Substitutions in a minibinder against an MTH538 TIR-like domain

The target was an MTH538 TIR-like domain from Rhodohalobacter, possibly one domain of a larger protein. Its binding site was a patch of helices and loops combining aromatic, aliphatic and charged side chains.

Target sequence: MATIVQTRDIFIAHGWQYSDHIHKLQEELDRAGRMDDQFAYVNHGNYDTREPMETALDSLDITVKDQMAKADVFLLPVDLYDEHKEWAEKELKLAEDMDMPVIVIRSYKNRETPAHLEERADDIIVFDPEEILRSVKNYG

Starting minibinder, 67 residues: PTVPEMVRRASRDFRAGRLTLKEVQDEFTDAYFAAIELVPGSESKELSAELLKELYRLIQEREAAEQ

The predicted pose of the binder on its target:
């Protein structure tokens, strides 16, 4: 079975330090890749959250802006935004200045999404591998 | 003030109790995003690494003190 894999370049919003929300989202993206053999991704906004940040930063020669420029779509979990609001808001503004599509991800179906995120999002989805896959494929 | 001076001053103020961790985080966040608009390339990398390393260190000190 010959399959063409389209690697999607994404940027998952993050804060100053490790966040479980990034890890959980990457796990769901990995599940999507196991469910769809044509799907793969690279997260440009994550240095390897299991390594000390100091070590990860020593291996980088680019800024958050440069990392974001490599990505085609910006992923913003609502819970991460609430947890790291100041940093995530600055990242969202950078994504908007670059005209990047913004996917806002709710942790559950009826989670209220702040109005200012709703009006800025290109898609608002729930934390579900099929929805994540659909949206990333559509906008990435 | 230069970024290294700002980092040293904020760290002193945090350890002395004049700044909270959140206030340090906000100052470093503002400085970082302002710098990446003004300073391209490797200079921005050095600035960002310096800011993040110090913030990481202050967070660890706070967490250790709370144990």
């Amino acid at each position: 079975m010959a399959t063409i894999v389209q690697t999607r370049d994404i940027f998952i919003a993050h804060g100053w330090q490790y966040s479980d929300h990034i890890h959980k989202l990457q796990e769901e993206l990995d599940r999507a890749g196991r469910m769809d053999d044509q799907f793969a991704y690279v997260n440009h906004g994550n240095y390897d959250t299991r390594e000390p940040m100091e070590t990860a930063l020593d291996s980088l020669d680019i800024t958050v802006k440069d990392q974001m420029a490599k990505a085609d779509v910006f992923l913003l979990p609502v819970d991460l935004y609430d947890e790291h609001k100041e940093w995530a808001e600055k990242e969202l503004k950078l994504a908007e200045d670059m005209d990047m599509p913004v996917i806002v991800i709710r942790s559950y179906k009826n989670r209220e999404t702040p109005a200012h995120l709703e009006e800025r999002a290109d898609d608002i989805i729930v934390f579900d591998p099929e929805e994540i896959l659909r949206s990333v494929k559509n906008y990435g | 003030p230069t970024v290294p001076e700002m980092v040293r001053r904020a760290s002193r103020d945090f350890r002395a109790g004049r700044l909270t961790l959140k206030e340090v985080q906000d100052e470093f966040t503002d400085a970082y995003f302002a710098a990446i608009e003004l300073v391209p390339g490797s200079e921005s990398k050095e600035l960002s690494a310096e800011l993040l390393k110090e913030l990481y260190r202050l967070i660890q000190e706070r967490e250790a003190a709370e144990q």

The binder began with its second and third helices facing the target. Helix 2 lay along target Glu86, Trp87 and Lys90, helix 3 reached target Met53, Leu57 and Leu60, and both met target Trp16. All structures and binding changes here were computed by a model, and none was measured. Each variant was built on and compared with the reference, meaning the best design up to that point.

1. L51Q was predicted to bind worse than the starting design. Binder Leu51, in helix 3, had only grazed target Trp16, yet with glutamine there the model could not place the binder reliably. So faint a contact does not explain the result, although the leucine may have supported the binder's own hydrophobic packing.

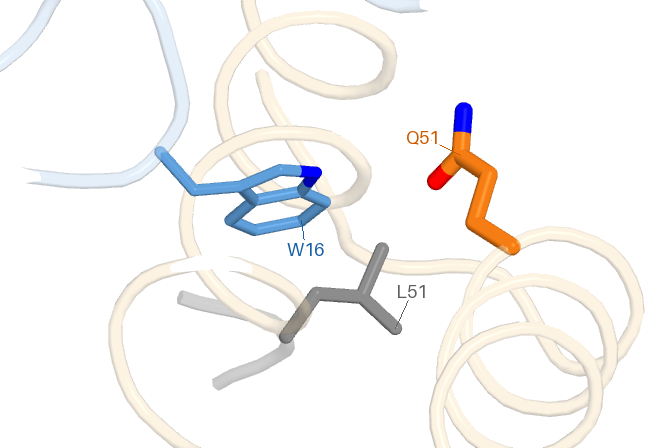
L51Q beside target Trp16, overlaid on the reference pose, with the old side chain gray, the new one orange and the target's residues blue. Only one of the repeated predictions is pictured each time, with dashes for its possible hydrogen bonds; the description keeps to bonds found in a majority of the models.

2. K53G was predicted to be neutral, and the reference stayed. Binder Lys53, in helix 3, had formed a salt bridge with target Asp58, whereas glycine made no lasting contact. Binder Glu37 also ceased to sit near the similarly charged target Asp97. Either the salt bridge was worth little or that relief offset its loss.

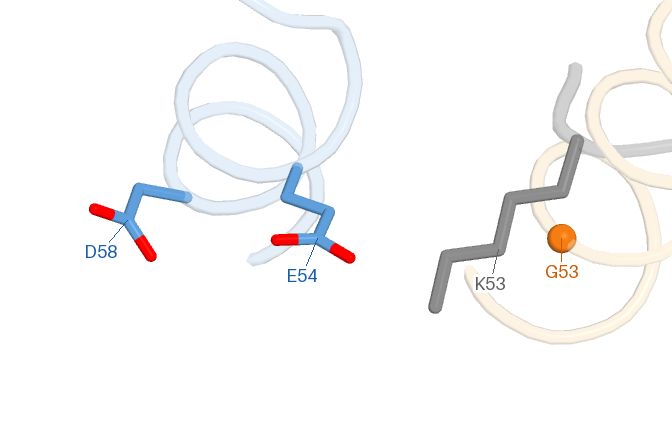
K53G with target Glu54 and Asp58.

3. With F33D, the binder was less likely to bind, by the model. Binder Phe33, in helix 2, had rested against target Trp87, Lys90 and Glu91, and the variant had no dependable placement. A phenyl ring can cover an indole and the aliphatic parts of charged side chains. Aspartate probably left that surface uncovered while bringing negative charge near Glu91.

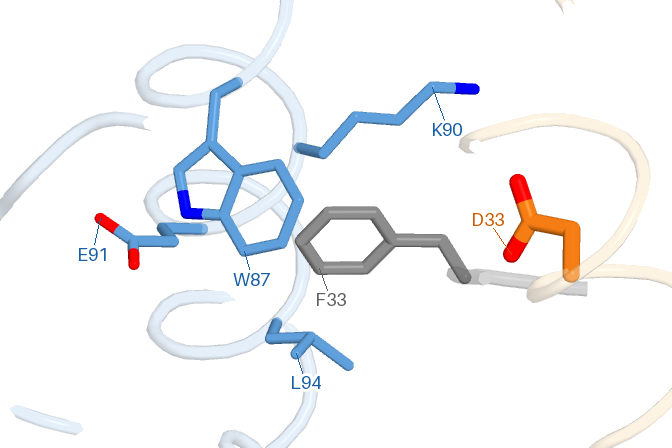
F33D overlaid on the reference pose, with target Trp87, Lys90, Glu91 and Leu94.

4. The combination of T29H, S44H and L55W was predicted to be deleterious. Binder Thr29, in helix 2, had hydrogen-bonded to target Trp16 and touched Glu86 and Trp87. In helix 3, Ser44 had brushed target Thr63 and Leu55 had leaned on Trp16. No clear binding mode remained. All three new side chains were larger, so crowding was plausible, but none could be blamed individually.

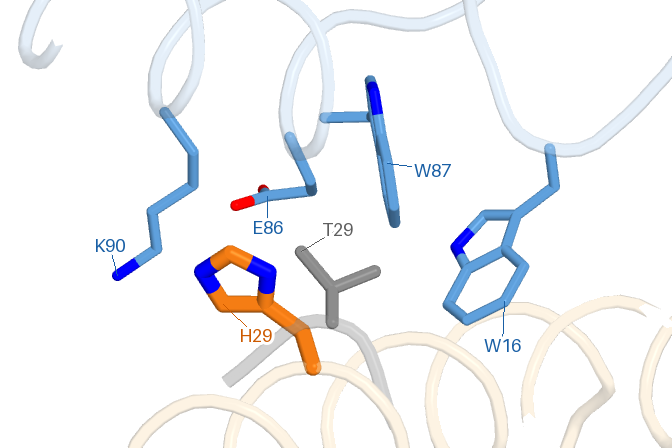
T29H overlaid on the reference pose, with target Trp16, Glu86, Trp87 and Lys90.

5. A variant carrying D26N, E37D and E46L was predicted to bind worse. In helix 2, binder Asp26 had lain against target Glu86 and Glu37 near target Asp97, both pairings of negative charges. Binder Glu46, in helix 3, had no regular partner on the target. Neutralizing Asp26 might have been expected to ease repulsion, but the variant's position on the target became uncertain, for reasons the contacts did not reveal.

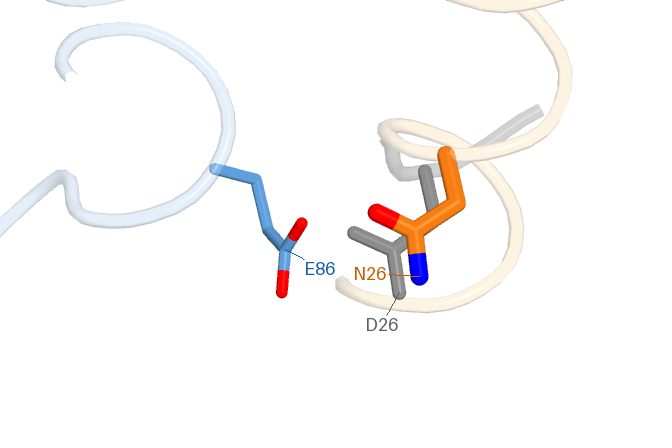
D26N overlaid on the reference pose, next to target Glu86.

6. L51E was predicted to be deleterious. As with glutamine, replacing the helix 3 leucine that skimmed target Trp16 left the model unsure where the binder sat. Since a neutral and a charged polar residue both fared poorly, the loss of hydrophobic character was a likelier cause than charge alone.

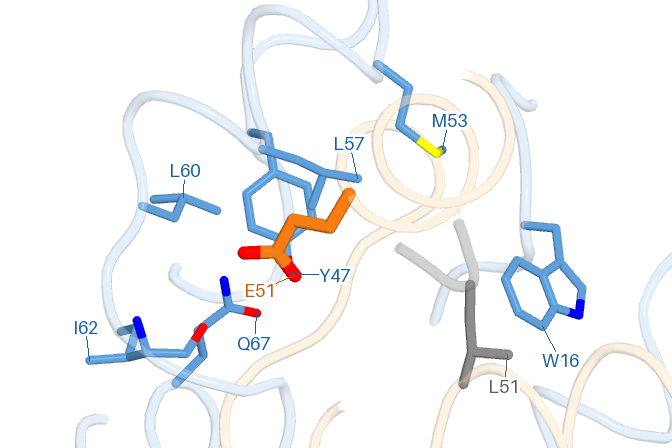
L51E overlaid on the reference pose, with target residues including Trp16, Met53, Leu57 and Leu60.

7. V39P was predicted to bind better and became the reference. Binder position 39 lay in the loop between helices 2 and 3, and neither valine nor proline engaged the target. Elsewhere, binder Lys53 gained contact with target Leu60 and a salt bridge with Asp61, and binder Tyr56 hydrogen-bonded to the backbone of target Asp48. Binder Phe28 lost its contact with target Trp16, Thr29 lost its hydrogen bond to the same residue, and Glu37 was no longer near target Asp97. Proline restricts the backbone, so it may have adjusted how the two helices were presented.

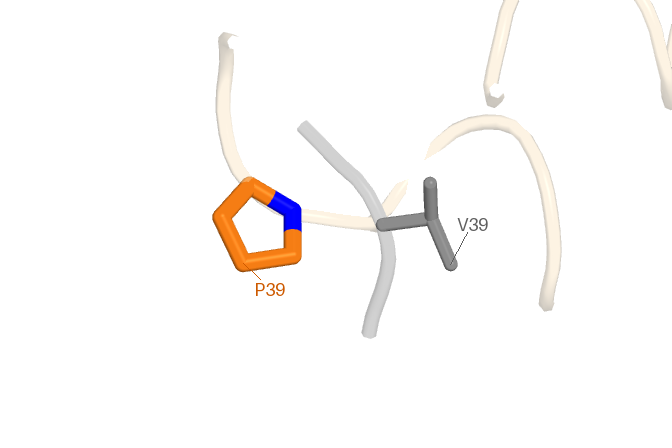
V39P, with the earlier binder overlaid on the new pose and no target residue close enough to draw.

8. F33L, made on the Pro39 reference, was predicted to bind far worse. The phenylalanine had covered target Trp87, Lys90 and Glu91, and with leucine no trustworthy complex emerged. Leucine is hydrophobic too, which suggested that this spot also needed the size or flat shape of the ring.

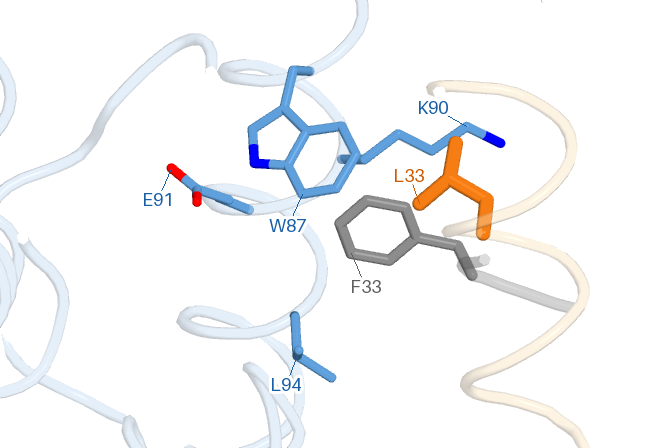
F33L overlaid on the reference pose, with target Trp87, Lys90, Glu91 and Leu94.

9. K22Y left predicted binding about the same and was not kept. In the reference, binder Lys22 in helix 2 had a salt bridge with target Glu86, while tyrosine found no consistent partner. The bridge from binder Asp30 to target Lys90 also disappeared, and binder Tyr56 gained contact with target Asp48. These ion pairs may have contributed little, as is common when water competes for the charges.

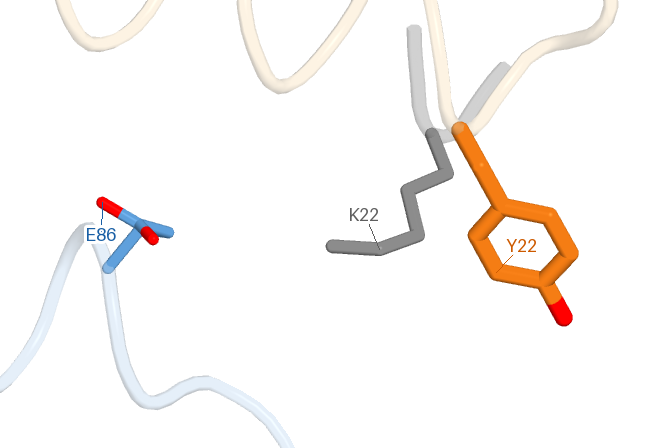
K22Y near target Glu86.

10. Together, Y32L, L55I and Q60W made the binder much less likely to bind, by the model. Binder Tyr32, in helix 2, had hydrogen-bonded to the backbone of target Val64 while lying against Val64 and Trp87. In helix 3, Leu55 had touched target Trp16, and Gln60 had hydrogen-bonded to the backbone of target Thr49 and Glu51. The variant could not be docked with any certainty. Losing the tyrosine hydroxyl, losing the glutamine amide or reshaping the Trp16 contact could each have contributed.

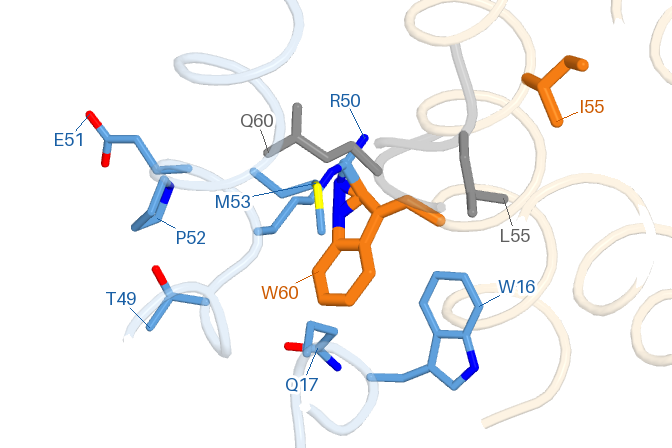
Q60W and L55I with target Trp16, Gln17 and the stretch from Thr49 to Met53.

11. The set F33V, K45H and I59S was predicted to be strongly deleterious. It removed the binder ring that lay on target Trp87, Lys90 and Glu91. In helix 3, it also replaced Lys45, then salt-bridged to target Asp66, and Ile59, which had nestled against target Trp16, Gln17 and Thr49. The model found no convincing arrangement. The result fitted the earlier sensitivity of position 33, although valine's share could not be separated from the others.

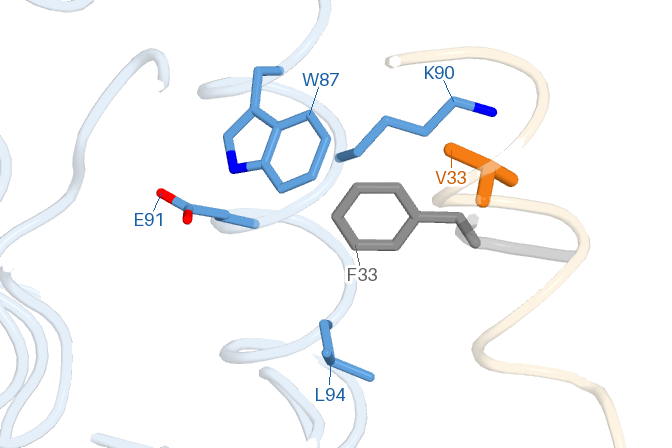
F33V overlaid on the reference pose, with target Trp87, Lys90, Glu91 and Leu94.

12. E63N was predicted to be beneficial and joined Pro39 in the reference. Binder Glu63, near the end of helix 3, had hydrogen-bonded to target Thr49, whereas asparagine only lightly touched Gln17 and Thr49. Meanwhile, binder Tyr56 gained contacts with target Asp48 and Pro52. Removing a negative charge near a loop containing Asp48 and Glu51 may have let the helix settle better, outweighing the lost hydrogen bond.

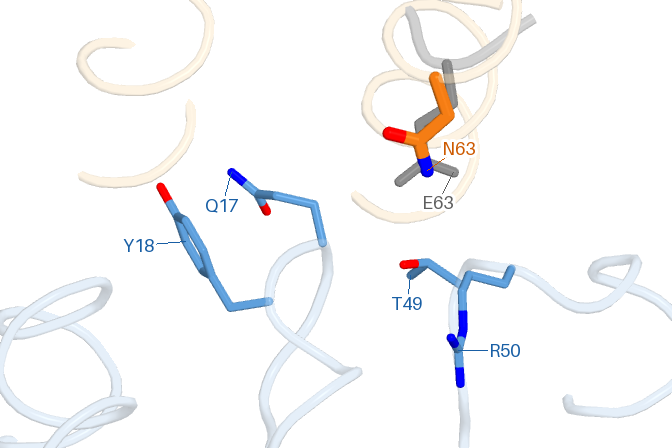
E63N with target Gln17, Tyr18, Thr49 and Arg50.

13. With L21N, E37V and N63T, the binder was less likely to bind, by the model. In helix 2, binder Leu21 had grazed target Gln17 and Glu37 had a salt bridge with target Lys65. Binder Asn63 had brushed target Gln17 and Thr49. None of the replacements held a contact, and the binder shifted. Its Gln25 and Phe28 came against target Trp16, with Phe28 also reaching Met53, while its Leu52 lost target Trp16, Leu60 and Trp87. Dislodging that central leucine probably cost more than the new contacts returned, but the responsible substitution was not isolated.

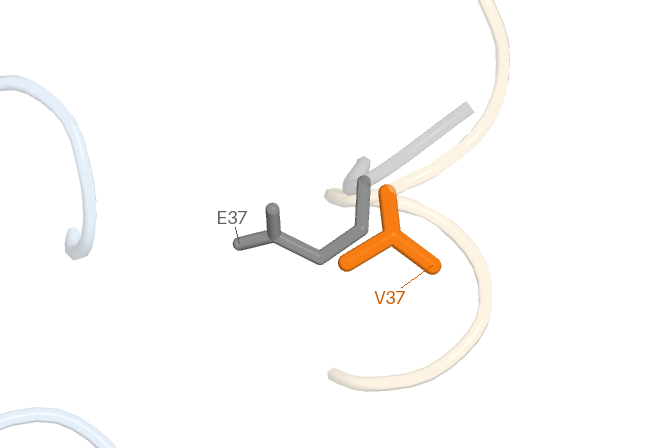
E37V, with the earlier binder overlaid on the new pose and no target residue close enough to draw.

14. F33L, now on the reference with Pro39 and Asn63, was again predicted to bind far worse. Here binder Phe33 had contacted target Trp87, Lys90 and Leu94, and leucine once more left the complex ill-defined. The gain at the end of helix 3 apparently could not make up for losing the ring.

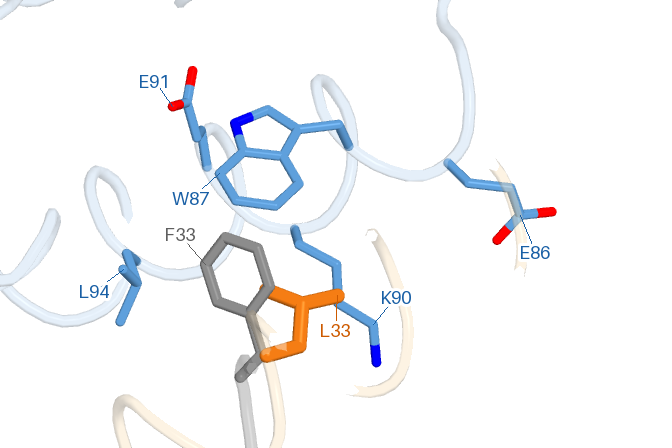
F33L overlaid on the reference pose, with target Glu86, Trp87, Lys90, Glu91 and Leu94.

15. Combining Q25N, K53R and Y56Q was predicted to be strongly deleterious. Binder Gln25, in helix 2, had hydrogen-bonded to target Gln17, a contact the shorter asparagine lacked. Binder Lys53 had touched target Met53 and Leu60 and paired with Asp61, whereas arginine merely skimmed Leu57. Binder Tyr56, in helix 3, had been wedged among target Trp16, Asp48, Thr49, Pro52, Met53, Ala56 and Leu60, with hydrogen bonds to the backbone of Asp48 and Glu51. Glutamine retained only Met53. Binder Ile59 also lost target Trp16 and Thr49, and Gln60 lost its bond to the Thr49 backbone. The tyrosine was the most obvious structural loss, but it was never changed alone.

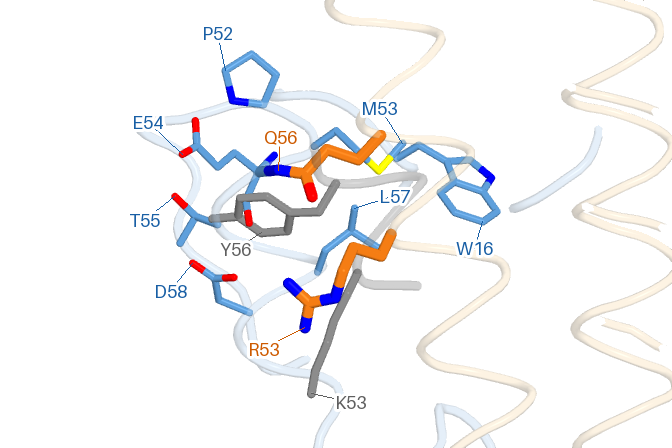
Y56Q and K53R with target residues including Trp16, Pro52, Met53 and Leu57.

16. I36T was predicted to bind worse. At this helix 2 position, both isoleucine and threonine rested on target Thr63. The losses came elsewhere: binder Glu37 gave up its salt bridge with target Lys65, binder Lys53 left target Met53, and binder Tyr56 left target Asp48. The smaller side chain may have altered the binder's seating, but the local contact offered no explanation.

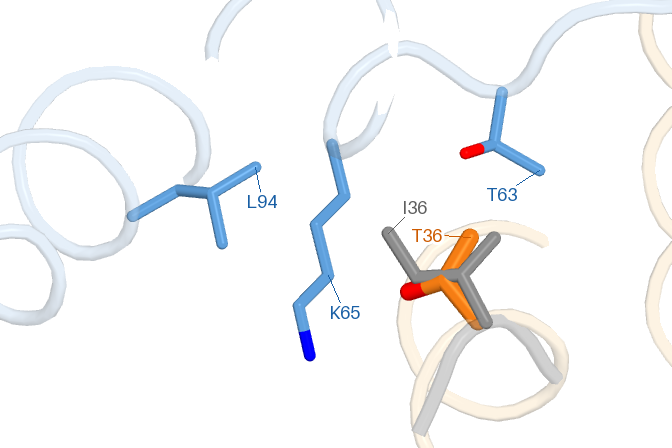
I36T with target Thr63, Lys65 and Leu94.

17. The variant with D30Q, I36Q and A49G was more likely to bind, by the model, and became the reference. Binder Asp30, in helix 2, had sat near the similarly charged target Glu86, while the neutral glutamine lightly touched Glu86 and Lys90. Binder Gln36 had a looser contact with target Thr63 than isoleucine did. In helix 3, Ala49 had grazed target Leu60 and Asp61, and glycine stood clear. Binder Leu21 now rested on target Gln17, and Gln25 touched and hydrogen-bonded to target His84. Binder Glu37 lost target Lys65, and Leu52 lost target Leu60. Relief of repulsion was a plausible benefit, though no single substitution could be credited. The result also showed that position 36 did not have to be hydrophobic in this combination.

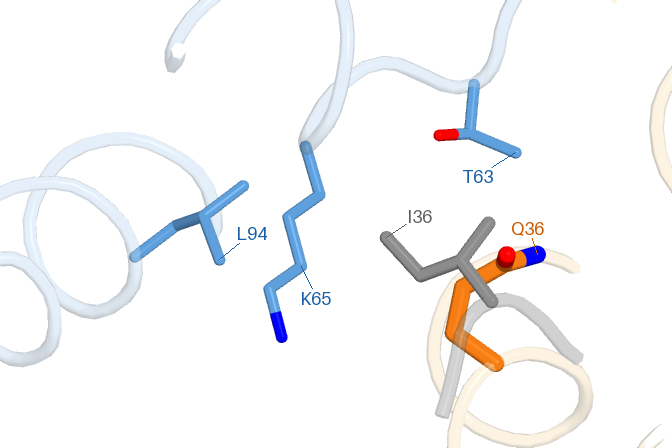
I36Q with target Thr63, Lys65 and Leu94.

That variant was the best design overall, carrying D30Q, I36Q, V39P, A49G and E63N. It was predicted to bind far better than the starting design, and the model was confident in its interface.

Final sequence: PTVPEMVRRASRDFRAGRLTLKEVQDEFTQAYFAAQELPPGSESKELSGELLKELYRLIQERNAAEQ

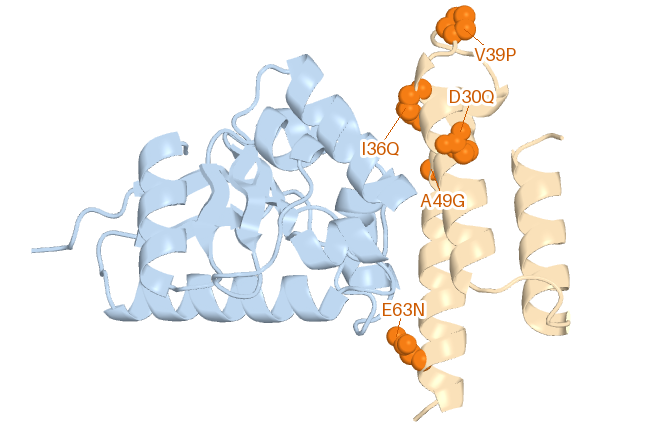
The whole final complex, with the target pale blue, the binder pale orange and the side chains that differ from the start as orange spheres.

For this target, the predictions favored a binder that covered Trp16 and Trp87 with hydrophobic side chains and hydrogen-bonded to exposed loop backbone. The firmest preference was for phenylalanine at binder position 33, against target Trp87 and Lys90, along with leucine at 51, whose role may have been structural. Binder Leu52 spanned both tryptophans, Leu55 and Ile59 added cover on Trp16, and the small Thr29 fitted beside target Glu86 and Trp87. Binder Tyr32 and Tyr56 combined ring packing with backbone hydrogen bonds, to target Val64 and to Asp48 and Glu51 respectively. Glutamines at binder 25 and 60 reached target Gln17 and His84 and the backbone from Thr49 to Met53. Support for these latter positions came from contacts and combined substitutions, so it was less direct.

Away from that core, the predictions favored proline at binder 39, asparagine at 63 and, as a set, glutamines at 30 and 36 with glycine at 49. The salt bridges from binder 22 and 53 looked dispensable when tested. The changes to avoid were smaller side chains at 33, polar ones at 51, threonine at 36, and combinations that removed the tyrosines or added bulk around target Trp16.